# Nanobody edits against an ATP-cone domain-containing protein

The target was an ATP-cone domain-containing protein from Candidatus Woesebacteria.

Target sequence: MSGVLQIQKKDGSSQDYDRRKLLTSLIRAQATPEQAMRVATDIETWLVSQNIQVVKSDDIKARIMEDLNKINPDAAHAYEVYKKAVAEAQK

Starting nanobody, numbered sequentially rather than by an antibody scheme: QVQLQESGGGLVQAGGSLRLSCAASGNLDNFLYLGWYRQAPGKERELVAGIFDDGSLKYADSVKGRFTISRDNAKNTVYLQMNSLKPEDTAVYYCAVLLPPSPSSSIVSLYWGQGTQVTVSS

Folding the sequences together gives this model.
């Protein structure tokens, strides 16, 4: 069995994909719990279709934004702001 | 399966206070998210307040400074203290719980309560 899917950051570092972290990030952006679960499922379906073990952070973020914007544009904007703030704090 | 029961709603005059409780039939120790939502007639359900697994809190702008979310882990209960109530706070209030996978469940689970009516008269 392969290991946990890896998200590769711009600086070359990696972290595990974690559905729980994705769900709580979406809810912080004020997606409803149902919307958050829907997006997470769609992202996981997309990741499986890519047949990969490593995904670039920008690619997964772009797909999350695409899916969220279809159902809750305000949450999509808030999510982008949140992720940008998290990236700045880690500098 | 977790069951959620809200209580503490009712009729109150503007400026008054109410404390809502959400009692869970199961263990909430490892929750991902606990939240209060509300739905007024003709409107969509909206966030009121939430507690995340890292202990951080989120409030809707319209309730900041007036409402406080908290929990008592020993009693498996989530609270919403509502002060300085306004007629626009009139709604059915629902609690929601998001739980991670466990030995008895391989998926993230979402539970909602039945709701409790809050009516604020002027």
């Amino acid at each position: 069995m392969s290991g946990v899917l890896q998200i590769q950051k711009k600086d070359g570092s990696s972290q595990d994909y974690d559905r729980r972290k994705l769900l709580t990030s979406l809810i912080r952006a004020q997606a409803t719990p149902e919307q958050a679960m829907r997006v997470a499922t769609d992202i996981e379906t997309w990741l499986v279709s890519q047949n990969i073990q490593v995904v670039k952070s920008d690619d997964i973020k772009a797909r999350i934004m695409e899916d969220l914007n279809k159902i809750n544009p305000d949450a999509a904007h808030a999510y982008e702001v949140y992720k940008k703030a998290v990236a700045e704090a880690q500098k | 399966q977790v069951q959620l029961q809200e209580s503490g709603g009712g009729l109150v005059q503007a400026g008054g206070s109410l404390r809502l409780s959400c009692a869970a039939s199961g263990n909430l120790d490892n929750f991902l998210y606990l939240g209060w939502y509300r739905q007024a007639p003709g409107k969509e359900r909206e966030l009121v307040a939430g507690i995340f697994d890292d202990g951080s809190l989120k409030y809707a702008d319209s309730v900041k400074g007036r409402f406080t979310i908290s929990r008592d882990n020993a009693k498996n209960t989530v609270y919403l203290q509502m002060n300085s109530l306004k007629p626009e706070d009139t709604a059915v209030y629902y609690c929601a719980v998001l739980l991670p996978p466990s030995p008895s469940s391989s998926i993230v689970s979402l539970y909602w309560g039945q709701g409790t009516q809050v009516t604020v008269s002027s």

All structures and effects on binding were computed, not measured.

## Design 1: Y33H+D54A

In the starting binder, Tyr33 in CDR1 lay against target Ile27, and Asp54 in CDR2 formed a salt bridge with target Arg28. Applied to that binder, Y33H+D54A was predicted to strongly disfavor binding and was dropped. No reliable pose emerged. Losing hydrophobic surface and a charge pair together may explain the result.

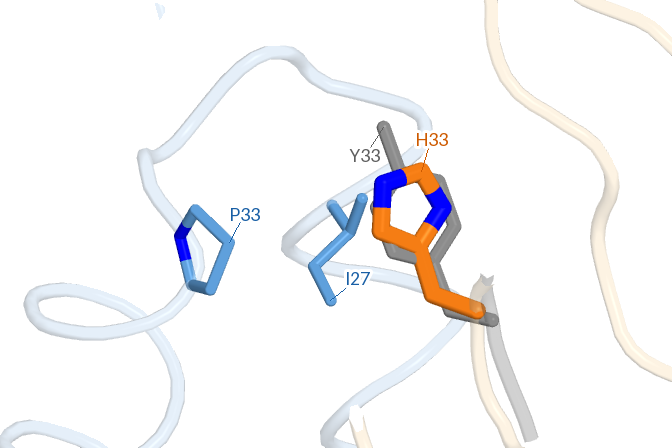
Y33H laid onto the earlier pose, with the old side chain gray, the new one orange, and target Ile27 and Pro33 blue. Dashes in these pictures mark polar contacts in a single prediction; the text follows the consensus of the predictions, so the two can differ.

## Design 2: S104G+S109Y

These edits replaced two CDR3 serines, neither in steady contact with the target. Predicted affinity improved, and both edits were carried forward.

Gly104 only grazed target Arg20, and Tyr109 found no lasting partner. Binder Leu98 traded target Leu23 for Ile27, while binder Leu47 and Leu110 lost target Gln30 and Met37, respectively. The loop may have settled differently, but the contacts did not clearly explain the gain or single out either edit.

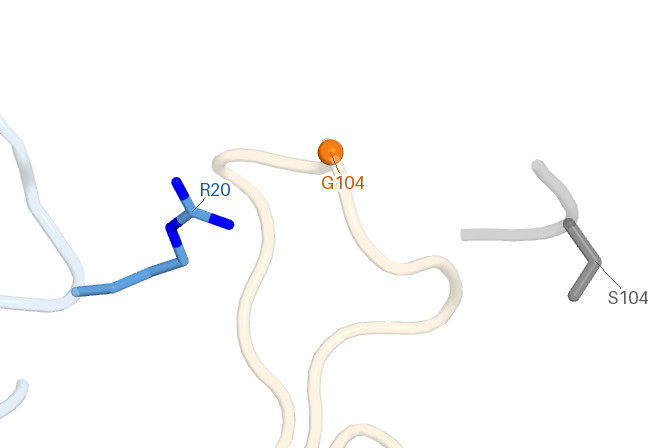
S104G near target Arg20, with the old binder laid onto the new pose.

## Design 3: F52N+L98T

Phe52 in CDR2 covered target Thr24, Ile27 and Arg28, and Leu98 in CDR3 met target Ile27 and Met37. When F52N+L98T went into the binder, predicted affinity fell far below that of the best design so far. The variant could not be placed with confidence and was set aside. Smaller, polar side chains probably made poor partners for the nonpolar surface around target Ile27.

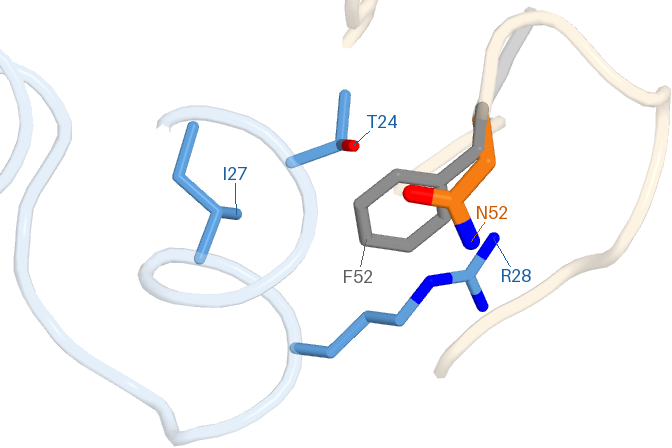
F52N laid onto the earlier pose, with target Thr24, Ile27 and Arg28.

## Design 4: F52L+P103E

Binder Phe52 rested on target Thr24, Ile27 and Arg28, while the backbone of CDR3 Pro103 hydrogen-bonded to target Arg20. In the modelled complex, F52L+P103E bound less favorably than the best design so far and was not kept.

Leu52 reached the same residues, but Glu103 made no steady contact. Binder Tyr33 gained target Pro33, and binder Lys58 lost target Gln30. The cost could have come from losing the flat aromatic ring, the proline's restraint on the loop, or both.

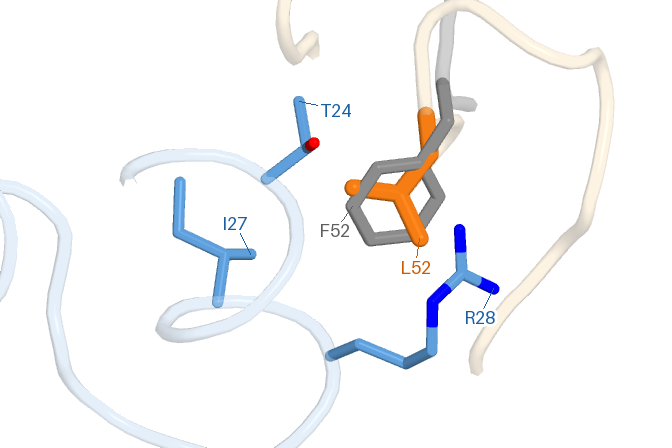
F52L beside target Thr24, Ile27 and Arg28.

## Design 5: L32Q

Leu32 in CDR1 leaned on target Arg20. In the predictions, L32Q seemed to hurt binding, so leucine stayed.

Gln32 kept that packing and added hydrogen bonds to target Arg20, including its backbone, and Thr24. Among other shifts, binder Leu98 lost target Met37, and binder Val108 moved from target Leu23 to Arg20. The new bonds may not have repaid the cost of taking an amide out of water.

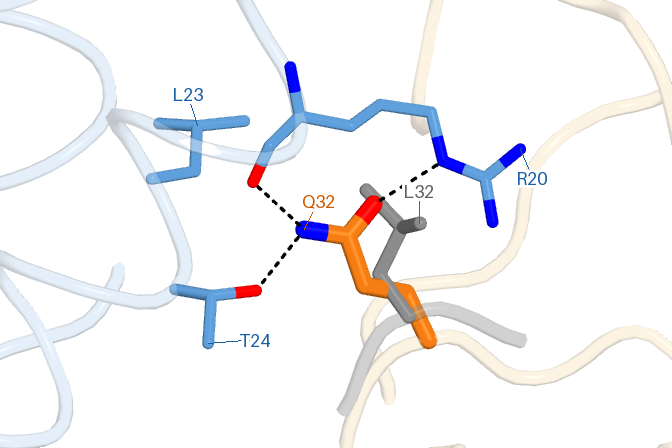
L32Q with target Arg20, Leu23 and Thr24.

## Design 6: F31Y

Phe31 in CDR1 had no consistent contact with the target. Applied to the best design so far, F31Y was about neutral for predicted binding and was not adopted. Tyr31 also lacked a steady partner, so the added hydroxyl probably lay outside the interface.

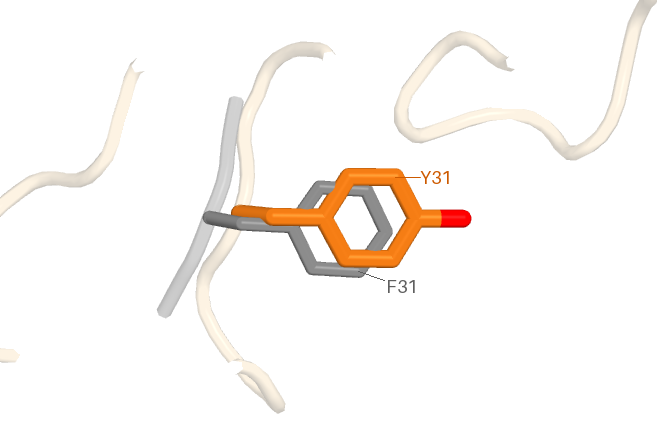
F31Y, with no target residue close enough to draw.

## Design 7: K58I

The next edit, K58I, replaced a CDR2 lysine that lay against target Gln30. Computed affinity improved, and K58I joined S104G+S109Y in the best design so far.

Ile58 packed against target Arg28, and binder Leu47 regained target Gln30. Isoleucine plausibly suited the nonpolar stem of the arginine, and removing a positive charge near it may also have helped.

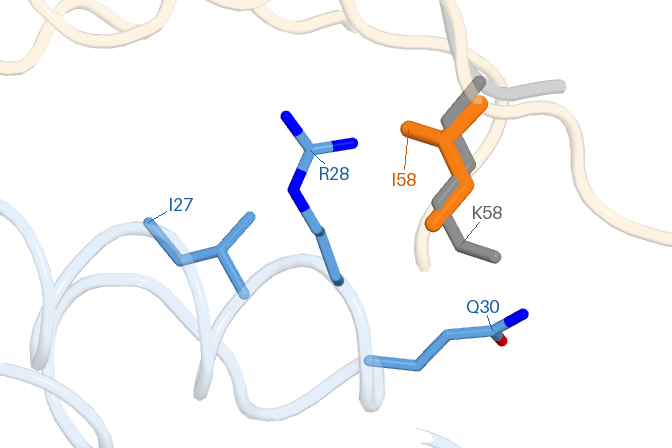
K58I among target Ile27, Arg28 and Gln30.

## Design 8: G104Y

Binder Gly104 only brushed target Arg20. With G104Y in the binder, predicted affinity roughly held, and glycine was retained. Tyr104 made equally faint contact, although the backbone of binder Pro103 gained a hydrogen bond to that arginine. The ring apparently found little surface to cover.

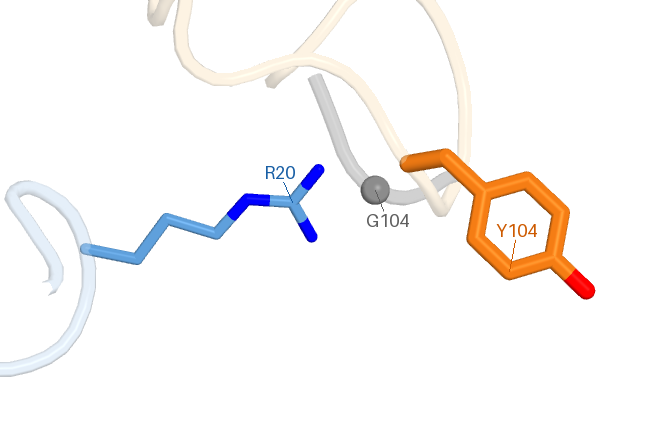
G104Y near target Arg20.

## Design 9: D54Q+G104H

Binder Asp54 paired with target Arg28, while binder Gly104 skimmed target Arg20. In the modelled complex, D54Q+G104H bound less favorably than the best design so far and was dropped.

Gln54 had no steady contact, His104 remained marginal, and binder Pro103 gained a backbone hydrogen bond to target Arg20. Since position 104 had tolerated tyrosine, the lost salt bridge was the likelier cause.

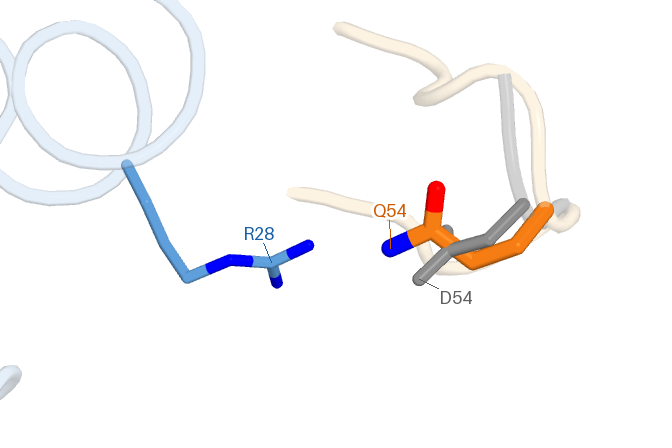
D54Q near target Arg28.

## Design 10: F52A+V108L

Binder Phe52 spanned target Thr24, Ile27 and Arg28, and Val108 in CDR3 touched target Leu23. F52A+V108L seemed to hurt predicted binding severely and was discarded. No dependable pose was found. Removing the ring probably left a gap, though crowding by the larger Leu108 could not be excluded.

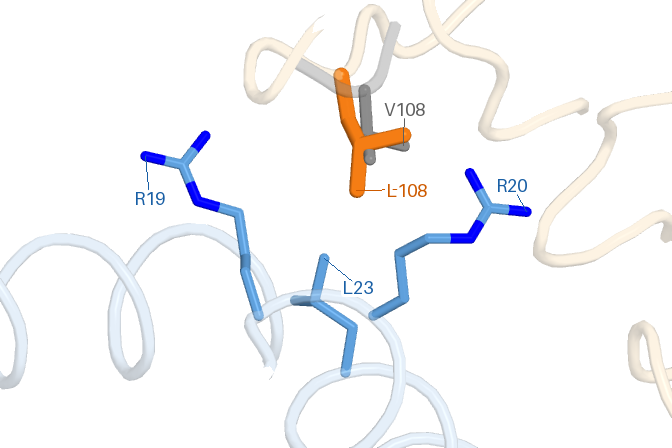
V108L with target Arg19, Arg20 and Leu23.

## Design 11: L110G

Leu110 in CDR3 sat against target Pro33 and Glu34. Applied to the best design so far, L110G strongly disfavored modelled binding, so leucine stayed. Gly110 lost both partners and only grazed target Met37. The missing packing was the likely cause, perhaps compounded by a more flexible backbone.

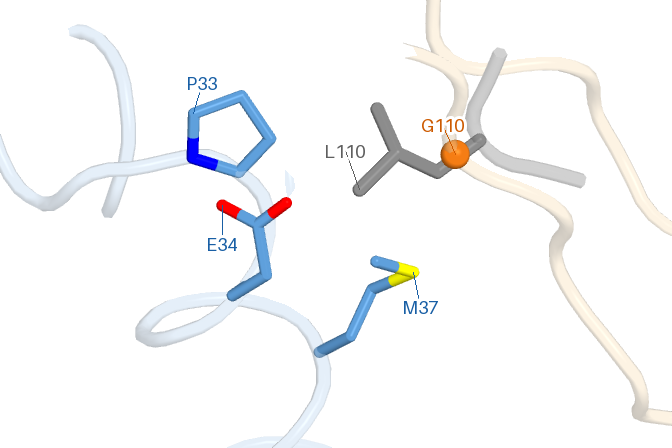
L110G with target Pro33, Glu34 and Met37.

## Design 12: L32Y

L32Y put an aromatic ring where binder Leu32 met target Arg20. Predicted affinity worsened, and the edit was left out.

Tyr32 reached target Arg20 and Leu23. Binder Asp53 gained a salt bridge to target Arg20, and binder Ser106 a backbone hydrogen bond to target Arg19, while binder Leu98 shifted from target Ile27 to Leu23. The added contacts did not explain the decline, though the bulkier ring may have disturbed the fit nearby.

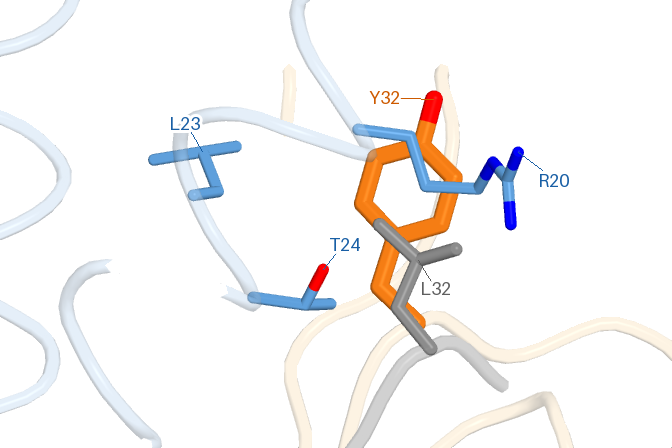
L32Y beside target Arg20, Leu23 and Thr24.

## Design 13: G104E+S105D

Gly104 and Ser105 in CDR3 both made only glancing contact with target Arg20. When G104E+S105D went into the binder, expected affinity fell, and neither edit was kept.

Neither acid formed a salt bridge with that arginine, although the backbone of binder Pro103 hydrogen-bonded to it. Adjacent negative charges may have unsettled the loop without gaining a firm partner.

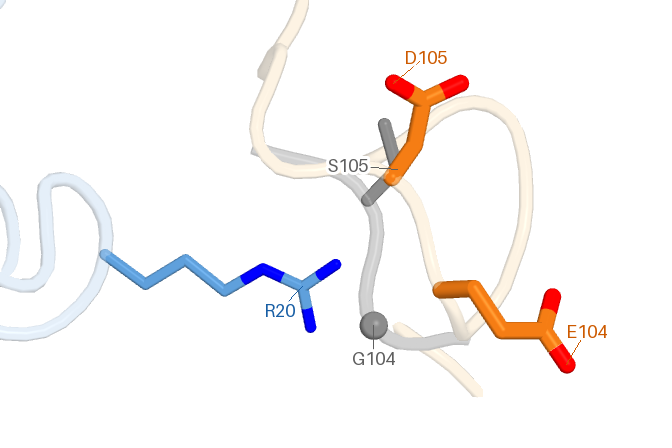
G104E+S105D near target Arg20.

## Design 14: I58D+Y59S

In CDR2, Ile58 rested on target Arg28 and Tyr59 brushed target Gln30. In the computed complex, I58D+Y59S bound less favorably than the best design so far and was set aside.

Asp58 did not pair with the arginine and scarcely reached target Gln30, with which binder Ser59 and Leu47 had no steady contact. This suggested that position 58 benefited more from nonpolar packing than from an opposite charge, though Y59S may have contributed.

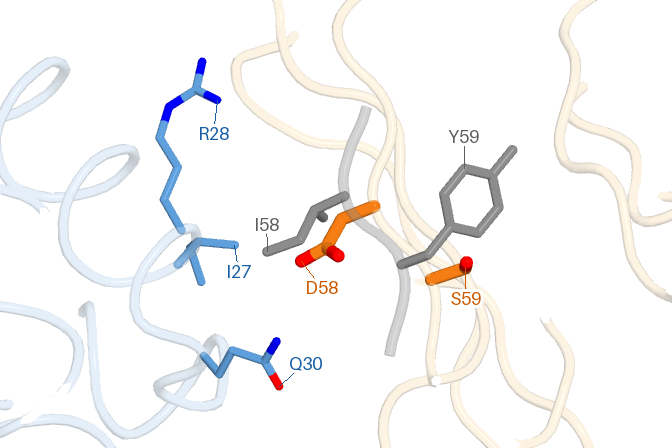
I58D+Y59S with target Ile27, Arg28 and Gln30.

## Design 15: L98V+G104I

Binder Leu98 bridged target Ile27 and Met37, and binder Gly104 lightly touched target Arg20. L98V+G104I seemed to hurt predicted binding and was not carried forward.

Val98 hardly reached target Ile27 and Pro33, and binder Trp112 lost its packing against that proline. Ile104 stayed peripheral, while binder Pro103 gained its backbone bond to target Arg20. Valine was probably too short, although the edits were not tested separately.

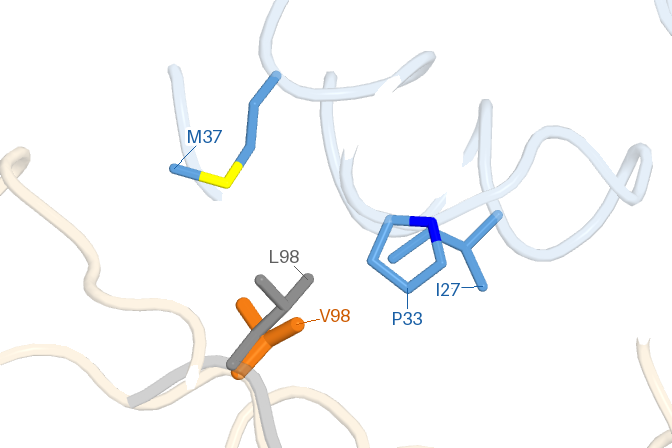
L98V with target Ile27, Pro33 and Met37.

## Design 16: F52W

Binder Phe52 lay across target Thr24, Ile27 and Arg28. Applied to the best design so far, F52W was predicted to disfavor binding heavily, so phenylalanine stayed.

Trp52 touched the same residues, but the salt bridge from binder Asp54 to target Arg28 disappeared. The larger ring may have crowded both the helix and the neighboring charge pair.

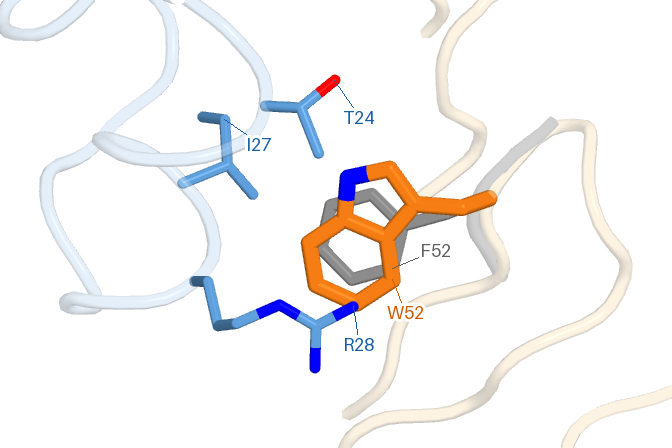
F52W against target Thr24, Ile27 and Arg28.

## Design 17: D54G

D54G removed the binder side chain that formed a salt bridge with target Arg28. Predicted affinity worsened, and aspartate was retained.

Gly54 made no lasting contact, which supported a role for the charge pair. The decline was smaller than with F52W, suggesting that tryptophan had cost more than this bridge alone.

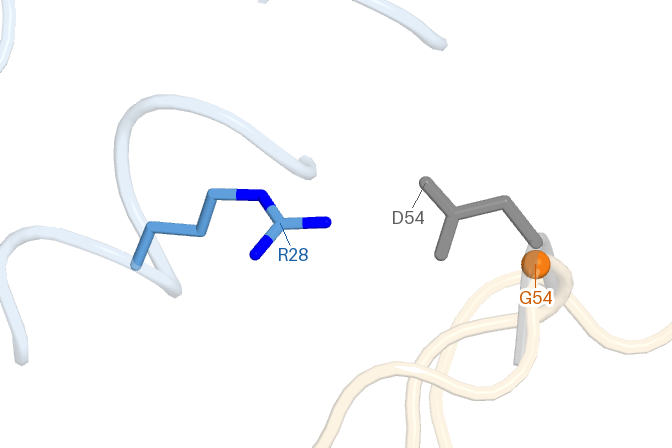
D54G near target Arg28.

## Design 18: Y33L+L110R

Binder Tyr33 contacted target Ile27, and binder Leu110 met target Pro33 and Glu34. With Y33L+L110R in the binder, predicted affinity fell sharply, and the pair was dropped. The pose was too uncertain to assign contacts. Any attraction between Arg110 and target Glu34 was presumably outweighed by poorer packing at one or both positions.

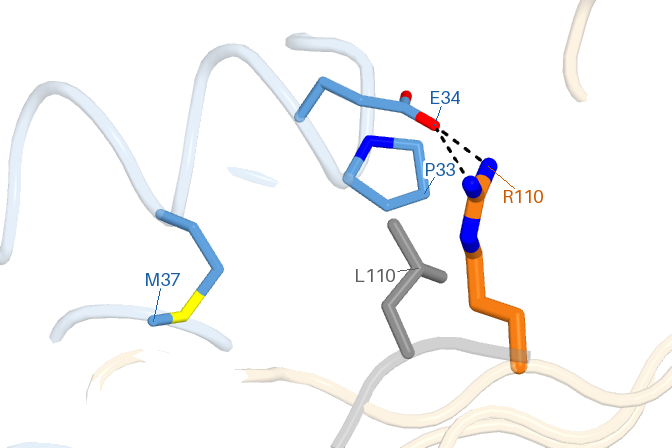
L110R with target Pro33, Glu34 and Met37.

## Final design: K58I+S104G+S109Y

Design 7 was the best overall, with a confidently modelled interface and far better predicted binding than the starting nanobody.

Final sequence: QVQLQESGGGLVQAGGSLRLSCAASGNLDNFLYLGWYRQAPGKERELVAGIFDDGSLIYADSVKGRFTISRDNAKNTVYLQMNSLKPEDTAVYYCAVLLPPSPGSSIVYLYWGQGTQVTVSS

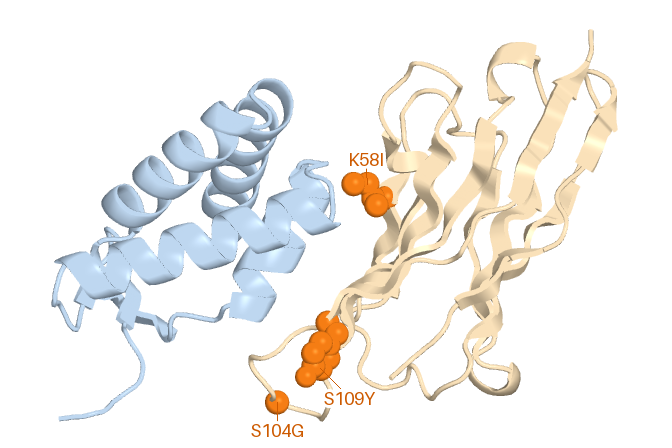
The whole final complex, with the target pale blue, the binder pale orange, and side chains that differ from the start as orange spheres.

## What the predictions favored

The predictions favored closely fitted hydrophobic side chains against the target's helices. Binder Phe52 covered target Thr24, Ile27 and Arg28, and every design replacing it fared worse, though only tryptophan was tried alone. Binder Leu110 supplied important packing against target Pro33 and Glu34, alongside framework Tyr37 and Trp112, which were never edited. An aromatic Tyr33 and a full-length Leu98 on the binder appeared to suit target Ile27, on evidence from paired edits only.

Target Arg28 was best served by an acid at binder position 54 and a nonpolar isoleucine at 58, with a hydrogen bond from binder Ser56. Beside target Arg20, binder Leu32 outperformed both glutamine and tyrosine despite their extra contacts. Binder Gly104 and Tyr109 helped as a pair, possibly indirectly, while binder positions 31 and 104 accepted tyrosine without benefit.

The predictions argued against shrinking the binder's central hydrophobic side chains or making them polar, enlarging Phe52, neutralizing Asp54, and adding acids merely because a target arginine lay nearby.